User: The target is a SnoaL-like domain-containing protein from Actinomycetes. What is its site like, and how does this 87-residue minibinder sit there?

Target: MKSAGNRAAFETFVDLFYTQKRVADAFAYLVSDRYIQHNPTIADGPAAAIEMLAPKFDESPDASFEVQRILVDEDLAMVHVKASRPGAPDAAVADIYRFEDGRIVEHWDVLQQVPVHAAHDHPMF

Starting binder: MSKRVANAIDAVINYIKKKFGSPNLVVVVKQFIKYAIVVAEQEGSKSAKEYAEKLEKILSKLEKHKDKKSVKKALKELEKIRKAIDN

Predicted complex (target, then binder):
């Protein structure tokens, strides 16, 4: 079943990428050369994504990317992440990926920084 | 040899040429080389494994000497590998 296979592959990708901060390994494992990028600051293809991400992961050893939730439905996968680094507000990140033939071929994201003022005491995570 | 290995090496070469002045040069170059190594190992052919070994040596030198001079040396070695793939 495609959804079950995509879920297993995605969980490995998420562990490599977010938990272990192994950007190159994660991308080589699962990301297609036809990686279509919808973040307006990043060009298409895995090379541009690695270029954007590598300084954020390797140059920030104290940065962490805590996986909150993983959702997979057929060819769409989403990871909800708490991004933390010293001297900056935490951020909630949702990274959305599309699978084709068992590989990641497309990406969208949204980011929201934890605000100074909140209407309630519930965490954003 | 698949296009994936050639594309991965092209990405490293193009990044060095285009972004040589970047303060992130060494960090990003090392990541692209690591990516190229994994792609070559996944290919699994004898020639791809030989290229992965050459890429590992380049990476090892950059881990030891984290400066722009070492990146220029890596560029020359990467271009040799890239040309060999075409032949």
């Amino acid at each position: 079943m495609k959804s079950a296979g995509n879920r297993a592959a995605f969980e490995t990708f998420v562990d490599l990428f977010y938990t272990q901060k192994r950007v190159a390994d994660a991308f080589a494992y699962l990301v297609s050369d036809r990686y279509i990028q919808h973040n307006p600051t990043i060009a298409d293809g895995p090379a541009a994504a690695i270029e954007m991400l590598a300084p954020k992961f390797d140059e920030s050893p104290d940065a962490s990317f805590e996986v909150q939730r993983i959702l997979v439905d057929e060819d769409l996968a989403m990871v909800h992440v708490k991004a933390s680094r010293p001297g900056a507000p935490d951020a909630a990140v949702a990274d959305i990926y599309r699978f084709e033939d068992g590989r990641i071929v497309e990406h969208w994201d949204v980011l929201q920084q934890v605000p100074v003022h909140a209407a309630h005491d519930h965490p954003m995570f | 040899m698949s296009k994936r290995v050639a594309n991965a090496i092209d990405a490293v070469i193009n990044y060095i040429k285009k972004k040589f002045g970047s303060p992130n040069l060494v960090v990003v170059v090392k990541q692209f080389i690591k990516y190229a190594i994994v792609v070559a190992e996944q290919e699994g052919s004898k020639s791809a494994k030989e290229y992965a070994e050459k890429l590992e040596k380049i990476l090892s030198k950059l881990e030891k000497h984290k400066d722009k001079k070492s990146v220029k040396k890596a560029l020359k070695e990467l271009e040799k590998i890239r040309k060999a793939i075409d032949n």

Model: The site is mostly helical, with nonpolar residues such as A28, A47, I50 and P55 alongside acidic D25, E51 and D58. The binder lays its second helix across it, assisted by its first helix and the connecting loop. All structures and binding effects here are computed, not measured. Each step mutates the template, meaning the best design so far.

User: Does V28K make the binder stickier to the target?

Model: No, it is predicted to be far less sticky. The binder's V28, in the second helix, rests against the target's E51 and P55, while the lysine variant has no reliable bound arrangement. A long, charged side chain probably fits poorly here, despite the nearby acid.

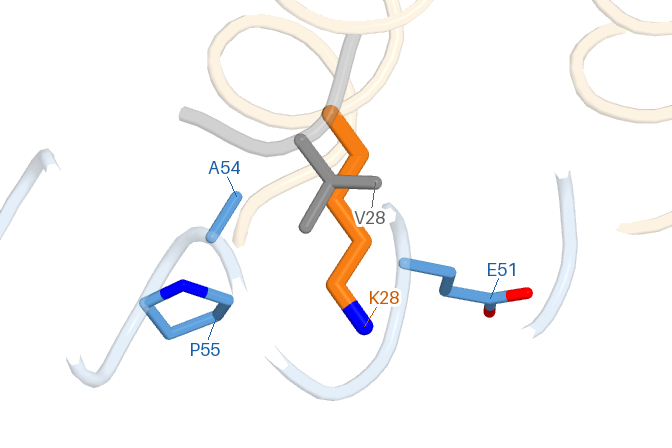
V28K is shown with the old side chain gray, the new one orange, and target residues E51, A54 and P55 blue. The close-ups each come from a single predicted structure, whose polar contacts are dashed; the discussion ignores those that don't recur across predictions.

User: Tell me whether R4M/F32N improves affinity.

Model: No, predicted affinity drops sharply. In the template, first-helix R4 hydrogen-bonds to the backbone of target A28, and second-helix F32 covers target A47, I50 and E51. The variant cannot be placed with confidence. Losing either the bond or the nonpolar cover could be responsible.

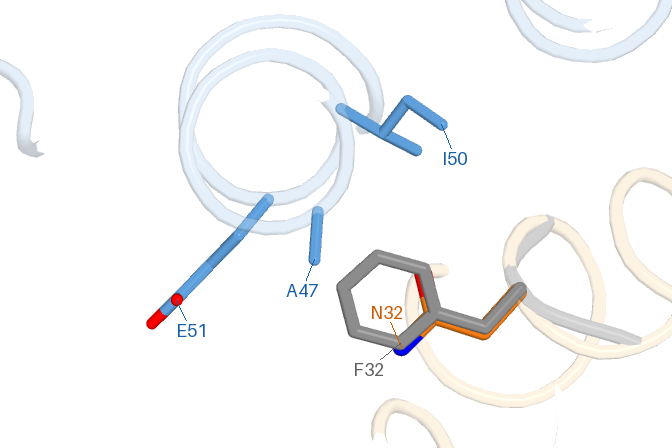
F32N is overlaid on the template's pose beside target A47, I50 and E51.

User: Is the I33T variant a poorer or better binder than the template?

Model: It is a far better binder in the predictions, and becomes the template. Neither side chain at this second-helix position steadily touches the target. Elsewhere, binder R4 and Q31 gain hydrogen bonds to the backbones of target V31 and A24, respectively. Binder V39 meets target A28, while binder Y35 leaves target A24. The smaller residue may let the helix settle differently, but its own contacts offer no explanation.

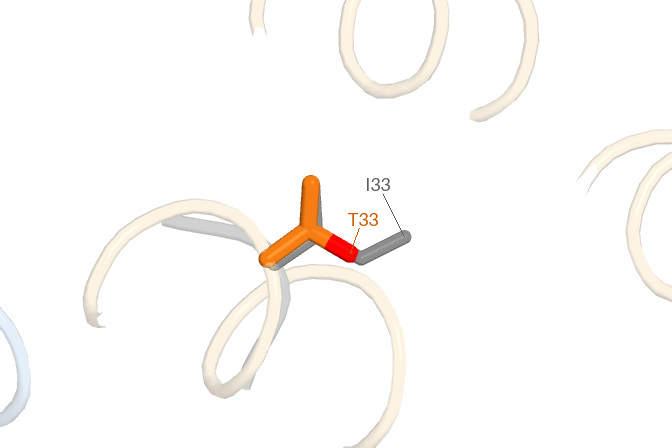
I33T is shown with no target residue close enough to draw.

User: Does V38T make it stickier?

Model: No, it is modelled as much less sticky, so the template stays. Both side chains touch target A28 from the second helix. Binder R4 gains a salt bridge to target D33 and binder Q31 a hydrogen bond to target D58, but binder V39 loses target A28. Possibly the new hydroxyl is costly without a polar partner.

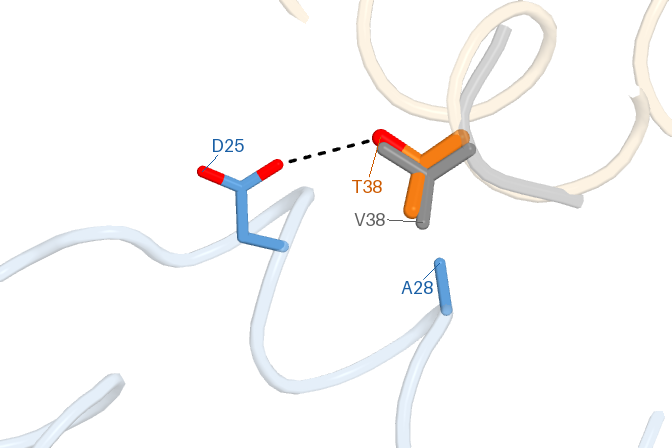
V38T appears beside target D25 and A28.

User: Does affinity improve with K3H/R4I/V28W?

Model: No, computed affinity falls steeply, and no dependable pose emerges. The binder's K3, in the first helix, has no steady contact to lose. Isoleucine, however, cannot reproduce R4's hydrogen bonds to the target backbone, and tryptophan may crowd target E51 and P55. These effects cannot be separated.

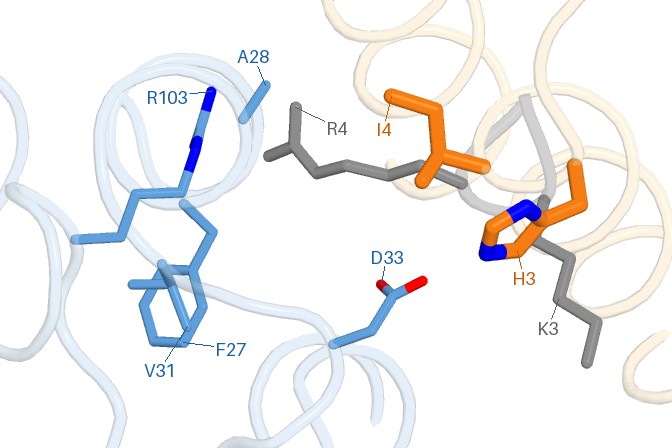
R4I and K3H are overlaid on the template's pose near target A28, V31, D33 and R103.

User: Is the A11Q variant a better or poorer binder?

Model: It is predicted to be far poorer, with its placement uncertain. The binder's A11, in the first helix, just grazes target A47, so there may be too little room for glutamine.

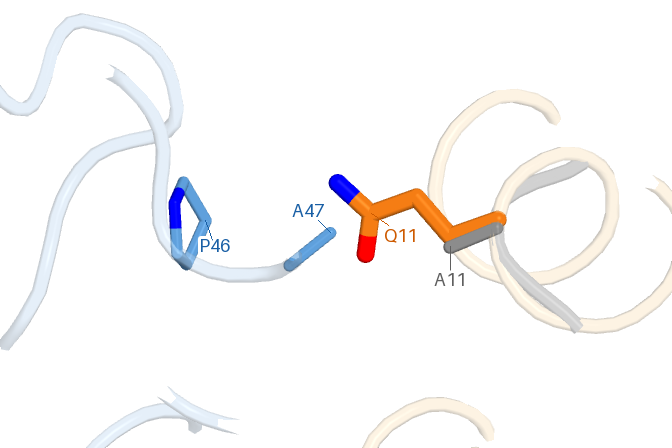
A11Q is overlaid on the template's pose beside target P46 and A47.

User: Is the binder stickier with R4K/Y35F?

Model: No, it is expected to be far less sticky, and has no convincing pose. The binder's Y35, in the second helix, nestles among target F27, A28, P46 and I50. Phenylalanine keeps the ring but lacks the hydroxyl, while lysine keeps R4's charge but lacks its branched hydrogen-bonding group. Either loss could matter.

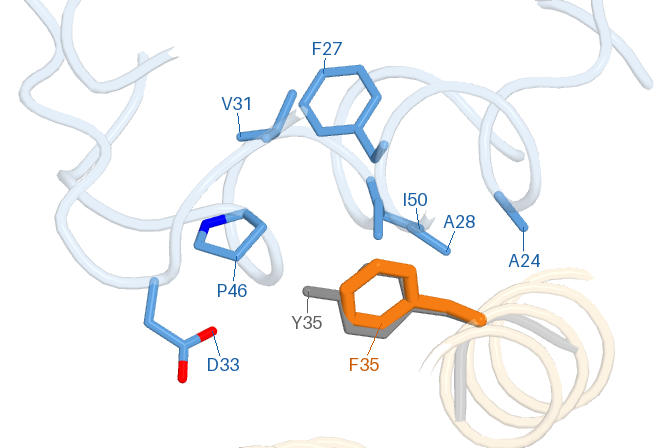
Y35F is overlaid on the template's pose among target residues including F27, A28, P46 and I50.

User: Tell me whether N7G/V28F raises affinity.

Model: No, predicted affinity drops heavily, and the binding arrangement becomes unclear. Glycine removes the first-helix side chain that hydrogen-bonds to target D33, and may loosen that helix. Phenylalanine may also be too bulky against target E51 and P55.

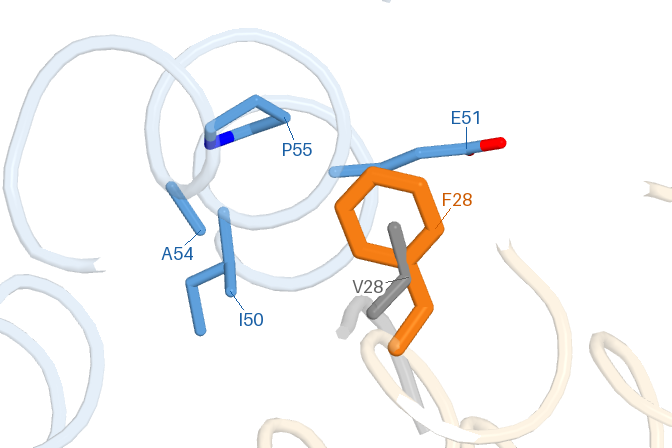
V28F appears with target I50, E51, A54 and P55.

User: How does the K34E/V38T/A40L variant compare with the template?

Model: It is a much poorer binder by prediction, with no trustworthy pose. In the template's second helix, K34 touches target A24, V38 touches target A28, and A40 has no steady contact. Glutamate might be repelled by target D25, but V38T alone already fares badly, so the other mutations' roles are unclear.

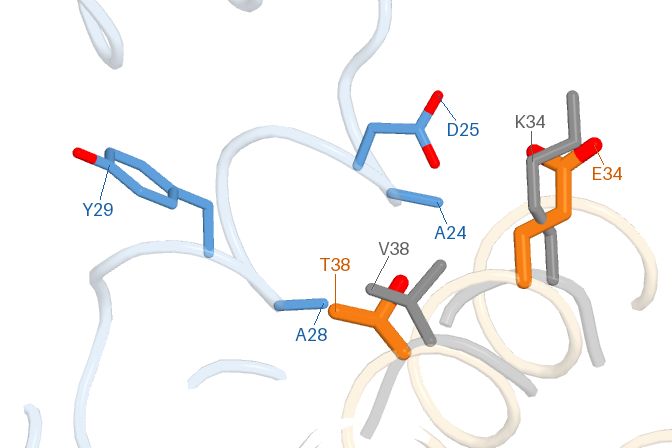
V38T and K34E are overlaid on the template's pose near target A24, D25, A28 and Y29.

User: Does Q31S/V38T make the binder stickier?

Model: Yes, it is predicted to be stickier, and both mutations enter the template. In the second helix, S31 trades glutamine's contacts with target A24 and A54 for a hydrogen bond to target D58. Binder T38 keeps target A28 and hydrogen-bonds to target D25. Binder K30 gains a salt bridge to target E59, while binder V27 and K34 ease away from target D58 and A24, respectively.

Since V38T alone fares badly on the same template, Q31S makes the difference when threonine is present, perhaps by letting its hydroxyl reach a partner. Q31S alone is untested.

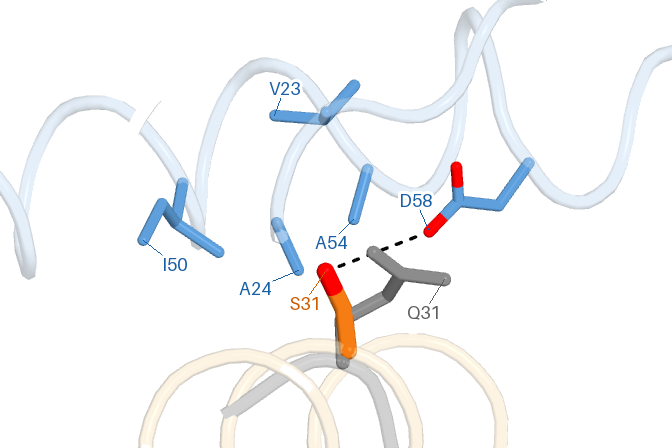
Q31S appears with target residues including A24, A54 and D58.

User: Does Y15F improve affinity?

Model: No, computed affinity is about steady, and the template is unchanged. Either ring leans on target E51 from the first helix, suggesting that the hydroxyl adds little.

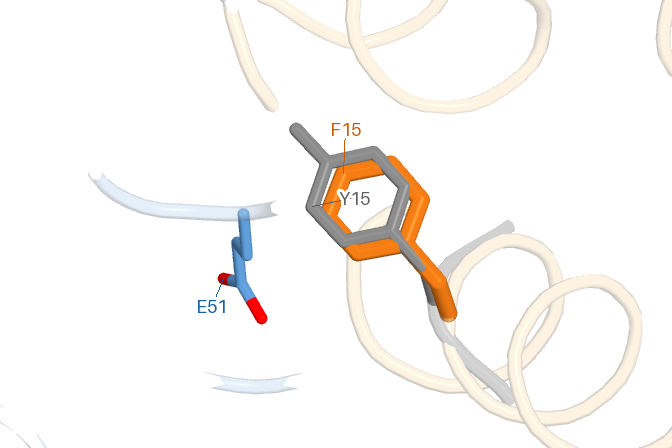
Y15F appears beside target E51.

User: Is the K19Y variant a poorer or better binder?

Model: It is modelled as far poorer, and cannot be reliably positioned. The binder's K19, in the loop, forms a salt bridge with target E51. Tyrosine lacks the charge for that, and its ring may be hard to accommodate.

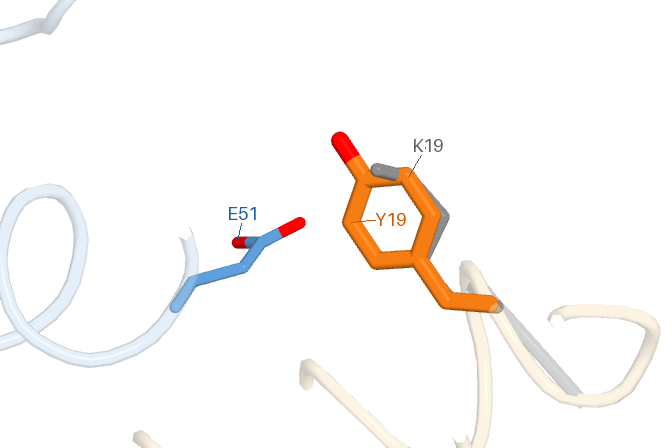
K19Y is overlaid on the template's pose beside target E51.

User: Does F32R/K34Y make it stickier?

Model: No, it is predicted to be much less sticky, with no settled pose. Binder K34 only brushes target A24, whereas F32 covers target A47, I50 and E51. Placing a charge on that largely nonpolar patch is a plausible cause, though the tyrosine may contribute.

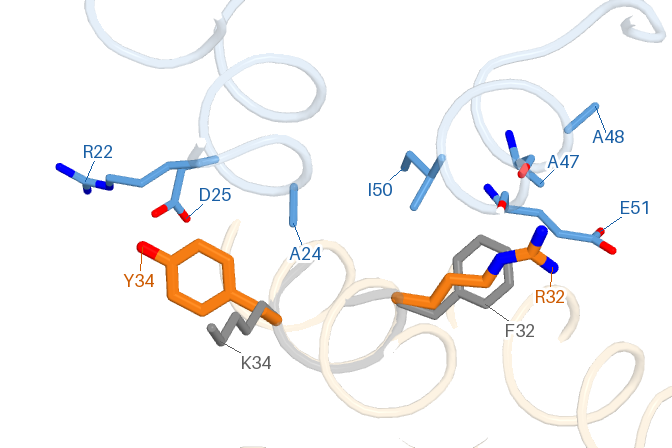
F32R/K34Y is overlaid on the template's pose near target A24, D25, A47, I50 and E51.

User: Tell me whether K34Q improves affinity.

Model: No, predicted affinity holds roughly level, so the template stays. Glutamine rests against target A24 and hydrogen-bonds to target D25, and binder V27 regains target D58. However, binder K30 and S31 lose their links to target E59 and D58, so gains and losses may cancel.

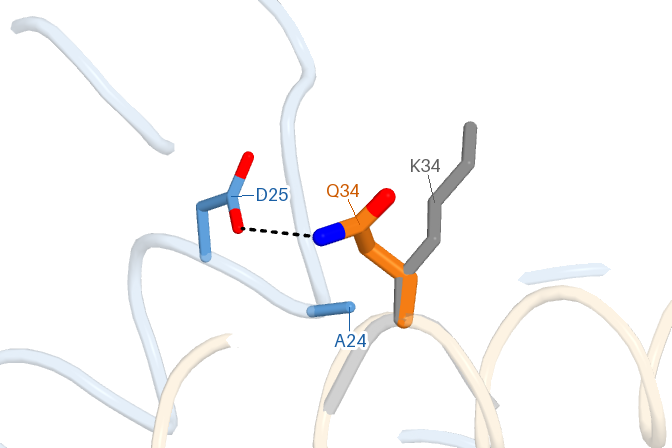
K34Q appears beside target A24 and D25.

User: Is the F32L/K34Q/E43D variant a better or poorer binder than the template?

Model: It is a better binder in the predictions, and becomes the template. Binder L32 keeps target A47 and I50 but leaves E51. Binder Q34 meets target A24, while position 43, further along the second helix, has no steady contact before or after. Binder V27 regains target D58, but binder K19, K30 and S31 lose their polar links to target E51, E59 and D58, respectively.

Leucine may suit the nonpolar patch, and K34Q alone changes little, but no single mutation can be credited. Evidently K19's salt bridge is dispensable here, so its loss may not fully explain K19Y.

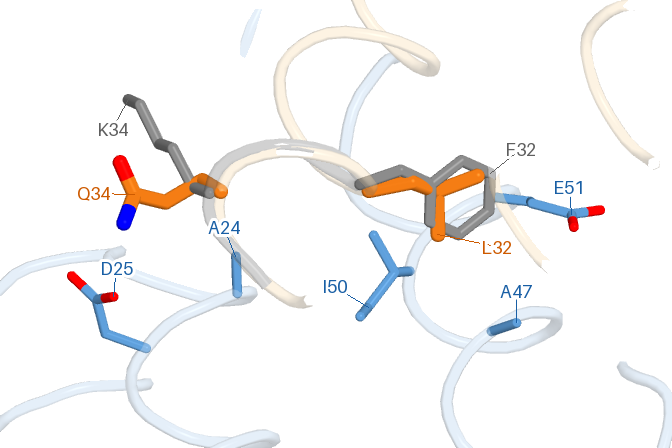
F32L and K34Q appear with target A24, D25, A47, I50 and E51.

User: Does N24H/Q42V make the binder stickier?

Model: No, it is predicted to be about equally sticky, and neither mutation is kept. In the binder's loop, histidine touches target P55 as asparagine does. In the second helix, Q42 skims target A28, Y29 and R103, and valine still skims A28 and R103. Such similar contacts fit the similar outcome.

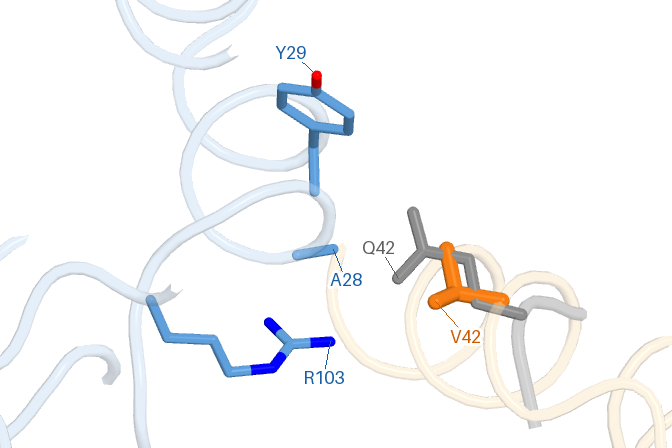
Q42V appears near target A28, Y29 and R103.

User: Which design is best overall?

Model: The one carrying Q31S/F32L/I33T/K34Q/V38T/E43D. It is predicted to bind far better than the start, with a confidently modelled interface.

Final binder: MSKRVANAIDAVINYIKKKFGSPNLVVVVKSLTQYAITVAEQDGSKSAKEYAEKLEKILSKLEKHKDKKSVKKALKELEKIRKAIDN

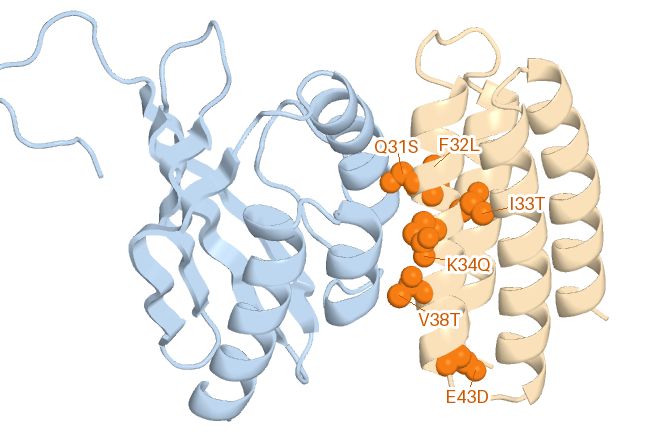
The final complex shows the target in pale blue and the binder in pale orange, with side chains that differ from the start as orange spheres.

User: What does this target want from a binder?

Model: The predictions favor a largely nonpolar helical face. Binder Y35 lies among target A24, F27, A28, P46 and I50, and binder L32 covers target A47 and I50. Compact valines complete it: binder V27 against target A54 and D58, V28 against target E51 and P55, and V39 against target A28.

Around that face, they favor hydrogen-bond donors: binder R4 for the backbone of target A28 and V31, N7 for target D33, and T38, accompanied by S31, for target D25. Threonine is also favored at binder position 33, despite having no steady target contact. Binder position 15 accepts tyrosine or phenylalanine, and 34 accepts lysine or glutamine.

They argue against lysine at binder position 28, glutamine at 11, tyrosine at 19, and V38T without Q31S. Large rings at 28, polar or charged residues at 32, and replacements for R4, N7 or Y35 also look unfavorable, although that evidence comes only from combined mutations.